Designing a minibinder against galactoside O-acetyltransferase

The target is galactoside O-acetyltransferase from Bacillota.

Target sequence: MNKYIKAVFCVPLAGIKYAILKLENGKRFSAVFPAIASPLTEITVEGKSELHVGKKLKMHNGSKIRVRKGGKVEIGKNFGMSNGCVVTAYEHIKIGDNVMLGPNVLIYDQDHDYRAEGGVAAMKFKTAPVVIGNNVWIGANTLILRGTTIGGNSVVGGGTVIKGEYPPNSVIIQKRTTEVIKQHDGANQSIT

Starting binder sequence: QRYTEEQYRNGFDFLVAFFSSVGMISPKKRAEMLRAADEIIDEAVRSPNGLRTFLLLFFRKMLQ

Predicted complex (target, then binder):
Amino acid sequence: MNKYIKAVFCVPLAGIKYAILKLENGKRFSAVFPAIASPLTEITVEGKSELHVGKKLKMHNGSKIRVRKGGKVEIGKNFGMSNGCVVTAYEHIKIGDNVMLGPNVLIYDQDHDYRAEGGVAAMKFKTAPVVIGNNVWIGANTLILRGTTIGGNSVVGGGTVIKGEYPPNSVIIQKRTTEVIKQHDGANQSIT
Amino acid sequence: QRYTEEQYRNGFDFLVAFFSSVGMISPKKRAEMLRAADEIIDEAVRSPNGLRTFLLLFFRKMLQ
Repeated sequence: MNKYIKAVFCVPLAGIKYAILKLENGKRFSAVFPAIASPLTEITVEGKSELHVGKKLKMHNGSKIRVRKGGKVEIGKNFGMSNGCVVTAYEHIKIGDNVMLGPNVLIYDQDHDYRAEGGVAAMKFKTAPVVIGNNVWIGANTLILRGTTIGGNSVVGGGTVIKGEYPPNSVIIQKRTTEVIKQHDGANQSIT
Repeated sequence: QRYTEEQYRNGFDFLVAFFSSVGMISPKKRAEMLRAADEIIDEAVRSPNGLRTFLLLFFRKMLQ
């Protein structure tokens, strides 16, 4: 998209969408400016839920914050969401100051309760709060599961599926090895 | 969709803050917007198409 076309149409549209959110939610939605949110971002505050964000929020295109009915999201200053990040809360997600999310990071405080009567079709959820301390960097394609606490000054390596409590000053990775288990012979290479 | 005066004021202050933060409202224009706020909000509350009136008047004032 041409940057001038984007500035003329996308920024005012984003402003309108978020103003309607503020009109409808009042003090349940708060943000402190300055803030930079790309026009193709989503912020949803459903029912009696709450979203509070400190100054210098940065949301890149494709990033989403969804606060479902009954949920609460609190975010400190200097929070950055790279492209495609999702924060979805059914209970409580608390993120401290100076937290940076790499692309496609997913943070959830819920999961389907597949053991509930009626299984997943019953739409019952197990929830547990997620807490991320100050000065945390979370690498690309990381999934943060319900009940996770990450202490401040920590780094989470990319491609990590994380659950549990992690102390401050942690470097958290999930090691993996890639193998060629075979080379198949399906494609005909005689044509160029 | 009918909004109250308080809801419009919340939206107005948010829009001024948002567009100030992206550089589309200068400090001088911000003062102009704030002086016009009561009139814009009153017109929106009285209008059968309140949200449309609110946005139209807001942007008209911002772009003057």

All structures and binding outcomes described here come from computation, and none has been measured.

What happens when the starting design, our first parent sequence, receives Y3R+F19R? The pair is predicted to impair binding severely. In the parent, binder Y3 sits in the opening loop and hydrogen-bonds to target E24, while binder F19 in helix 1 rests against target V11 and P12. The variant cannot be placed reliably, so its contacts are unknown. Arginine could in principle pair with glutamate, but it is a poor match for valine and proline, which may explain part of the loss. The parent sequence stays.

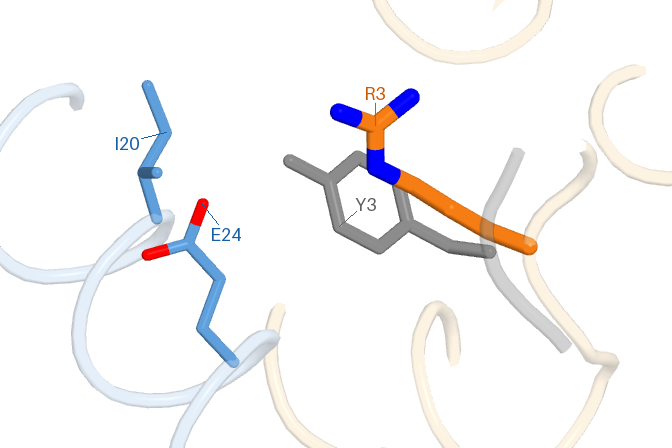
Y3R, laid onto the parent's pose near target I20 and E24, with the old side chain gray, the new one orange and target residues blue. Each close-up shows one of several predicted models, with close polar atoms joined by dashes; the text follows the consensus of the predictions, so the two can differ.

How does Q7K+S21D, both in helix 1, fare? It is computed to be highly unfavorable. Binder K7 touches target L23 as the glutamine did. Binder D21 keeps the serine's contact with target F33 but loses target P34, and binder V22 gains target V11. A carboxylate beside these nonpolar rings may be costly because it sheds water without finding a partner, though the lysine could also contribute. Neither substitution is kept.

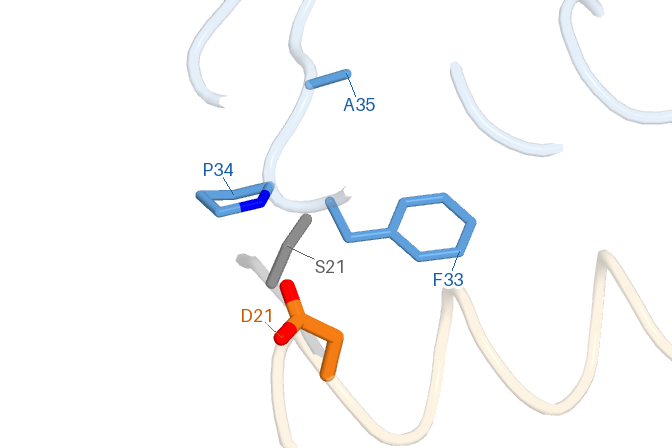
S21D beside target F33, P34 and A35.

What does F14E+F18L do to the middle of helix 1? The prediction is strongly deleterious, and the pair is dropped. In the parent, binder F14 reaches target Y18, A19, K22, F29 and F33, and binder F18 covers target V11, G15 and F33. No dependable arrangement emerges for the variant. Replacing one ring with a charge and the other with a smaller side chain probably leaves this largely hydrophobic surface poorly covered.

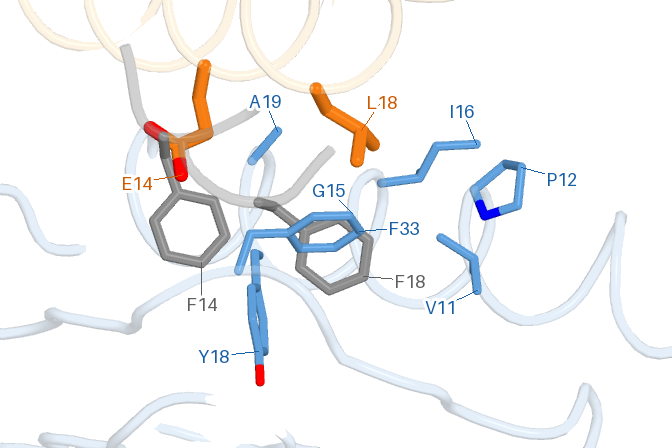
F14E+F18L with target V11, P12, G15, I16, Y18, A19 and F33.

And what of A17E+F18Y, in the same stretch? This pair is predicted to improve binding. Binder E17 lies against target F33, as the alanine did. Binder Y18 retains the phenylalanine's partners, adds target A14 and Y18, and hydrogen-bonds to the backbone of target V11, a residue that binder V22 now touches too. Tyrosine plausibly suits the site because it preserves the ring while offering a hydroxyl to the backbone, but the trial does not separate its effect from that of A17E. Both enter the parent sequence.

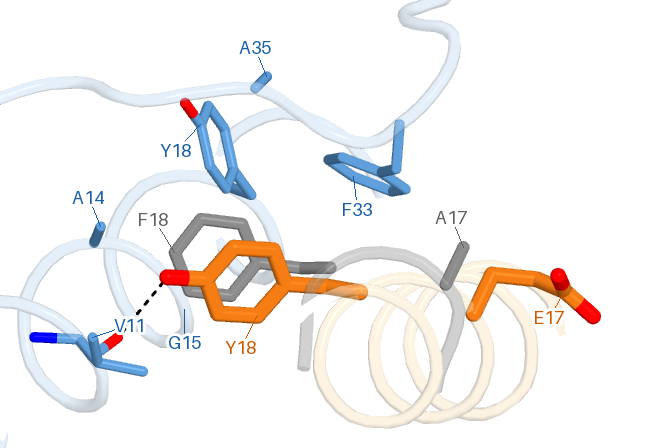
A17E+F18Y with target V11, A14, G15, Y18, F33 and A35.

Does M24K, in the loop after helix 1, make a difference? It is predicted to be beneficial and is carried forward. The methionine only grazes target V11, and the lysine has no lasting partner on the target. Elsewhere, binder Y3 and F54 gain target L23, and binder F14 trades target A31 for A19. Binder Q7 loses a hydrogen bond to the backbone of target L23, and binder L15 loses target G15. Lysine may be more comfortable in a position facing water, but these mixed shifts do not clearly explain the gain.

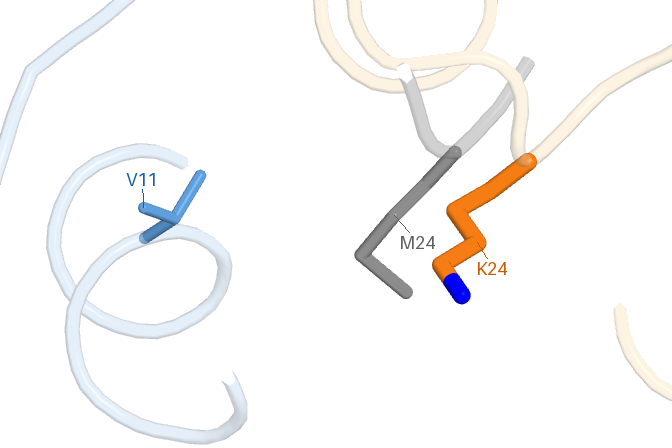
M24K near target V11.

How does the new parent respond to Y3G+L51I? Binding is predicted to be greatly impaired. Binder G3 gives up the tyrosine's contacts with target L23 and E24, including the hydrogen bond. In helix 3, binder I51 meets target L23, whereas the leucine met target I20. Binder Q7 and F14 lose target L23 and A19, respectively, although binder Y18 and V22 gain target Y18 and V11. Losing the ring and introducing a beta-branched side chain could each change how the binder sits. The parent sequence is retained.

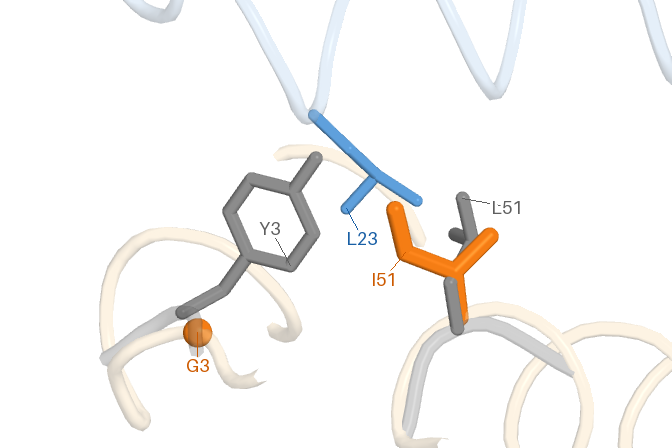
Y3G+L51I near target L23, with the old binder laid onto the new pose.

What follows from placing phenylalanines with Y3F+E17F? The result is computed to be very unfavorable, and neither is adopted. Binder F3 lacks the hydroxyl that tyrosine can offer target E24, while binder F17 puts a bulky ring where glutamate lay against target F33. The missing hydrogen bond is a reasonable suspect, but the modelled complex is too uncertain to show new contacts, and either substitution might be responsible.

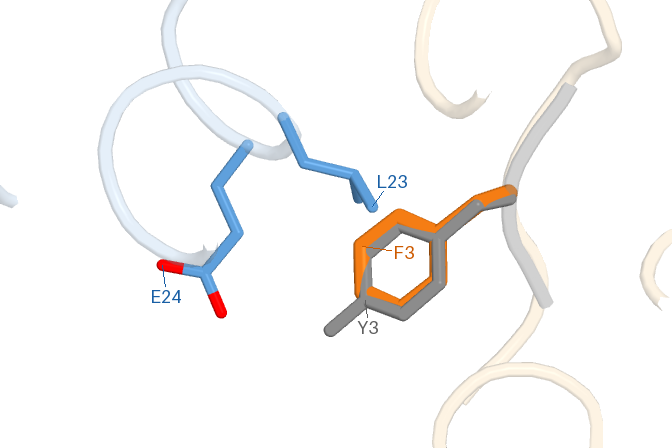
Y3F beside target L23 and E24.

What does S21E do on its own? It is predicted to impair binding, so serine stays. Both the old and the new side chain touch target F33, and the contacts therefore offer no direct explanation. One inference, consistent with the earlier trial containing S21D, is that a small neutral residue is easier to accommodate beside this ring than a negative charge.

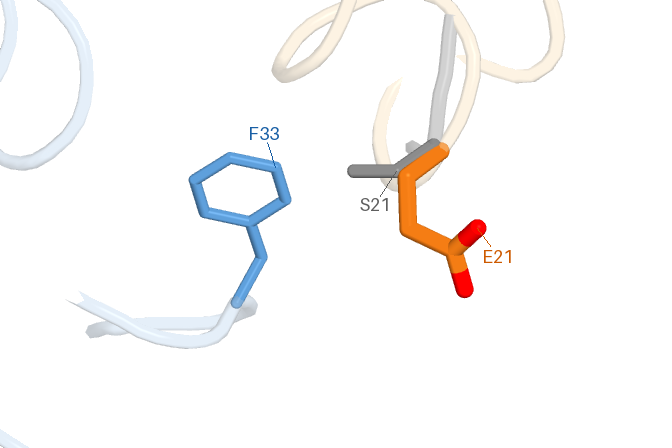
S21E beside target F33.

Where does L15M+L51Y leave the design? The combination is predicted to be highly deleterious and is set aside. In helix 1, binder M15 keeps the leucine's contact with target A19, but binder Y51 loses target I20 and finds no consistent replacement. Meanwhile, binder F14 shifts from target A19 to A31, binder Y18 gains target A14, and binder Q7 hydrogen-bonds to the backbone of target L23. Tyrosine may be too large or too polar for the place that leucine fills against target I20.

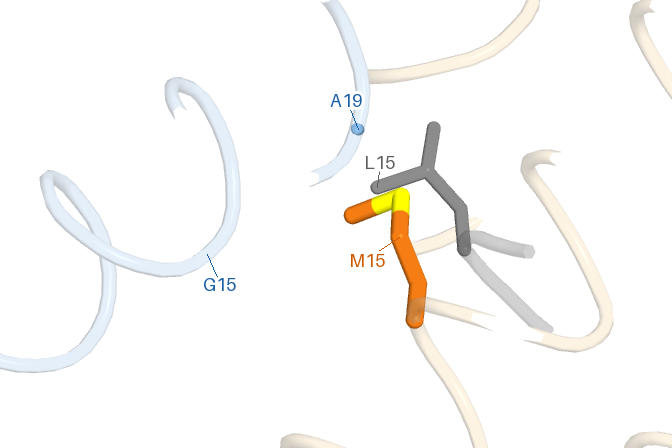
L15M, from the pair L15M+L51Y, with target G15 and A19.

How does L15M behave alone? It is computed to be unfavorable, though less so than the pair, and leucine is kept. The methionine again touches target A19, and binder V22 gains target V11, so no lost contact accounts for the result. Methionine is more flexible and may fill the space less snugly. Comparing the two trials suggests that L51Y adds a penalty of its own.

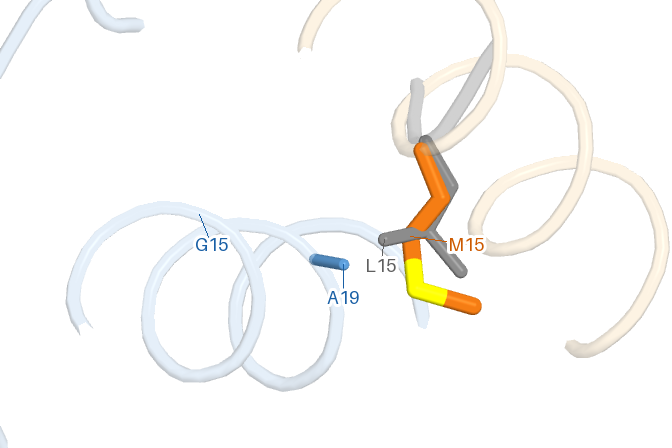
L15M as a single substitution, with target G15 and A19.

What is the effect of Y3H+G11W? A large loss of binding is predicted, leaving the parent sequence unchanged. Binder G11 in helix 1 lies just within reach of target A19 and L23, so tryptophan may crowd a spot where the two helices approach closely. Histidine at binder position 3 is shorter than tyrosine and may not reach target E24. Both ideas are tentative, since the variant's position on the target is unresolved.

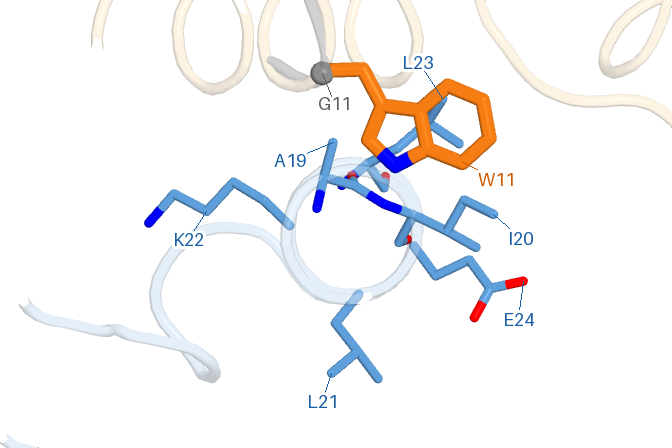
G11W, laid onto the parent's pose, with target A19, I20, L21, K22, L23 and E24.

How do the aliphatic side chains of Q7I+F14L perform? They are predicted to be strongly deleterious and are not retained. In the parent, binder Q7 leans on target L23, and binder F14 spans a patch that includes the rings of target Y18, F29 and F33. The variant yields no trustworthy geometry. Leucine is hydrophobic but lacks a broad, flat face, so this trial and the one containing F14E both fit a preference for a ring, although neither isolates that position.

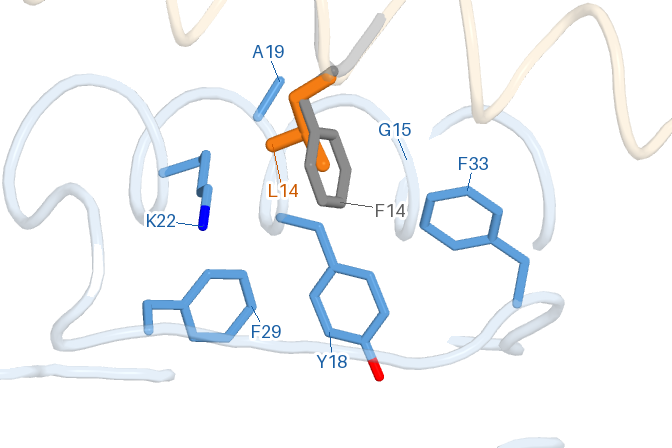
F14L, laid onto the parent's pose, with target G15, Y18, A19, K22, F29 and F33.

What about Q7W by itself? This substitution is predicted to impair binding sharply, and glutamine remains. The binder no longer settles convincingly on the target, so the fate of its contact with target L23 is unknown. A rigid indole may not fit where a slender, polar side chain does. Evidently a nearby leucine is not reason enough to make a position more hydrophobic.

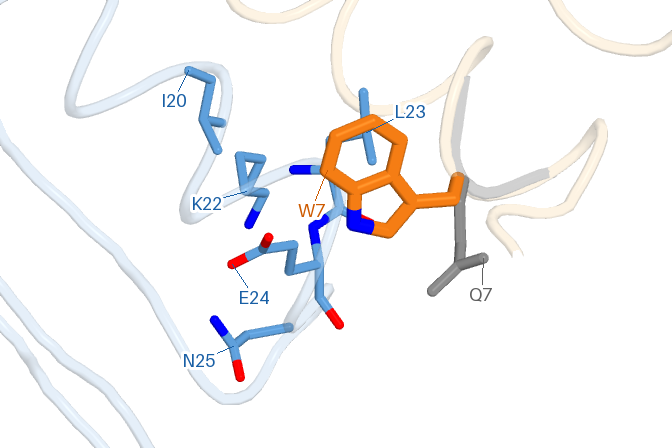
Q7W, laid onto the parent's pose, with target I20, K22, L23, E24 and N25.

Which way does Y3K+N10Y move the prediction? It is computed to be very unfavorable, and the parent sequence stands. Binder N10 in helix 1 only brushes target K22 and G26, and tyrosine adds bulk there. Binder K3 offers a charge complementary to target E24 but removes the ring that lay against target L23 and E24. The variant's placement is too doubtful to interpret, yet, as in the trial with Y3R, an opposite charge does not guarantee a predicted gain.

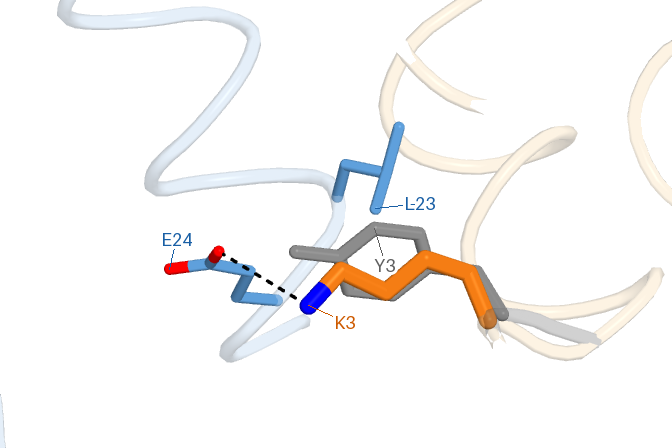
Y3K beside target L23 and E24.

What comes of G11M+S21I in helix 1? The pair is predicted to be severely deleterious and is discarded. Binder M11 engages target A19 and L23, which glycine scarcely reached, and binder I21 touches target P34 as well as F33. Binder L15 and Y18 gain target G15 and Y18, respectively. However, binder Y3 stops resting against target E24, and binder Q7 and F54 lose their packing with target L23, although Q7 gains a hydrogen bond to its backbone. The added bulk may make local contacts at the expense of neighboring ones.

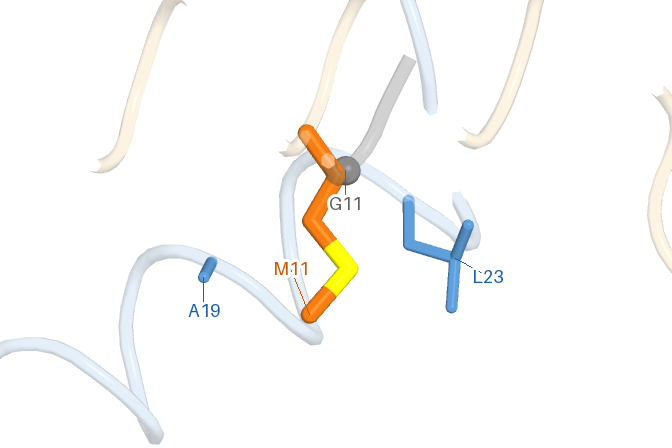
G11M with target A19 and L23.

How does the binder take to Q1R+F54L? The pair is predicted to improve binding and joins the parent sequence. Neither glutamine nor arginine at the binder's N terminus holds a persistent target contact. In helix 3, binder L54 only skims target L23, where phenylalanine made fuller contact, while binder Y18 gains target Y18 and P34. The smaller side chain might let the binder settle differently, but the local contacts do not explain the benefit, and neither substitution can be credited alone.

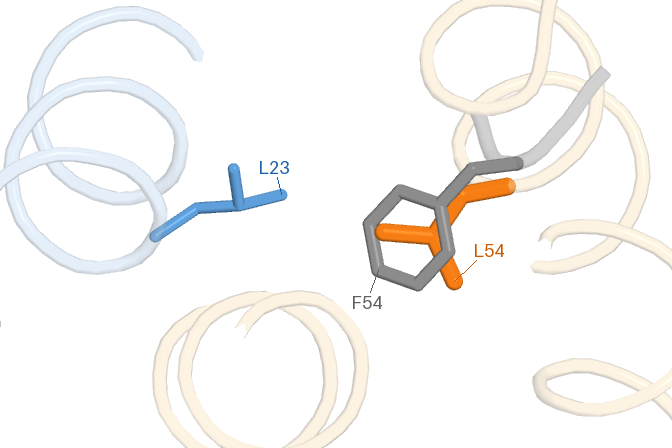
F54L beside target L23.

The best design overall carries Q1R+A17E+F18Y+M24K+F54L. It is predicted to bind far better than the starting design, and its interface is modelled with confidence.

Final binder sequence: RRYTEEQYRNGFDFLVEYFSSVGKISPKKRAEMLRAADEIIDEAVRSPNGLRTLLLLFFRKMLQ

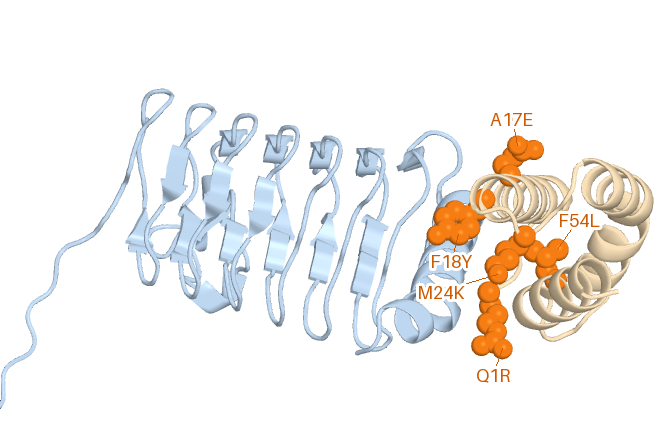
The whole final complex, with the target pale blue, the binder pale orange and the side chains that differ from the start as orange spheres.

The predictions favor a binder that covers the target's hydrophobic helix and the loop around target F33 with closely fitted side chains. At the center, they favor aromatic rings: binder F14 against target Y18, A19, K22, F29 and F33, and binder Y18, which in the final model combines broad packing with hydrogen bonds to the backbones of target V11 and A35. Around them, binder L15, F19 and V22 supply nonpolar surfaces for target A19, P12 and V11, respectively. From helix 3, binder L51 meets target I20, and binder L55 and F59 meet target I16.

Toward the end of the target helix, binder Y3, Q7 and Y8 gather around target L23, with Y3 hydrogen-bonding to target E24. Every replacement of that tyrosine is computed to be highly unfavorable, although each came with a second substitution. The predictions also favor keeping binder G11 and S21 small and neutral, and a lysine at loop position 24. They argue against tryptophan at binder position 7, methionine at 15 and glutamate at 21 and, less directly, against bulk at 11, tyrosine at 51 and charges in place of the rings at 14 and 19.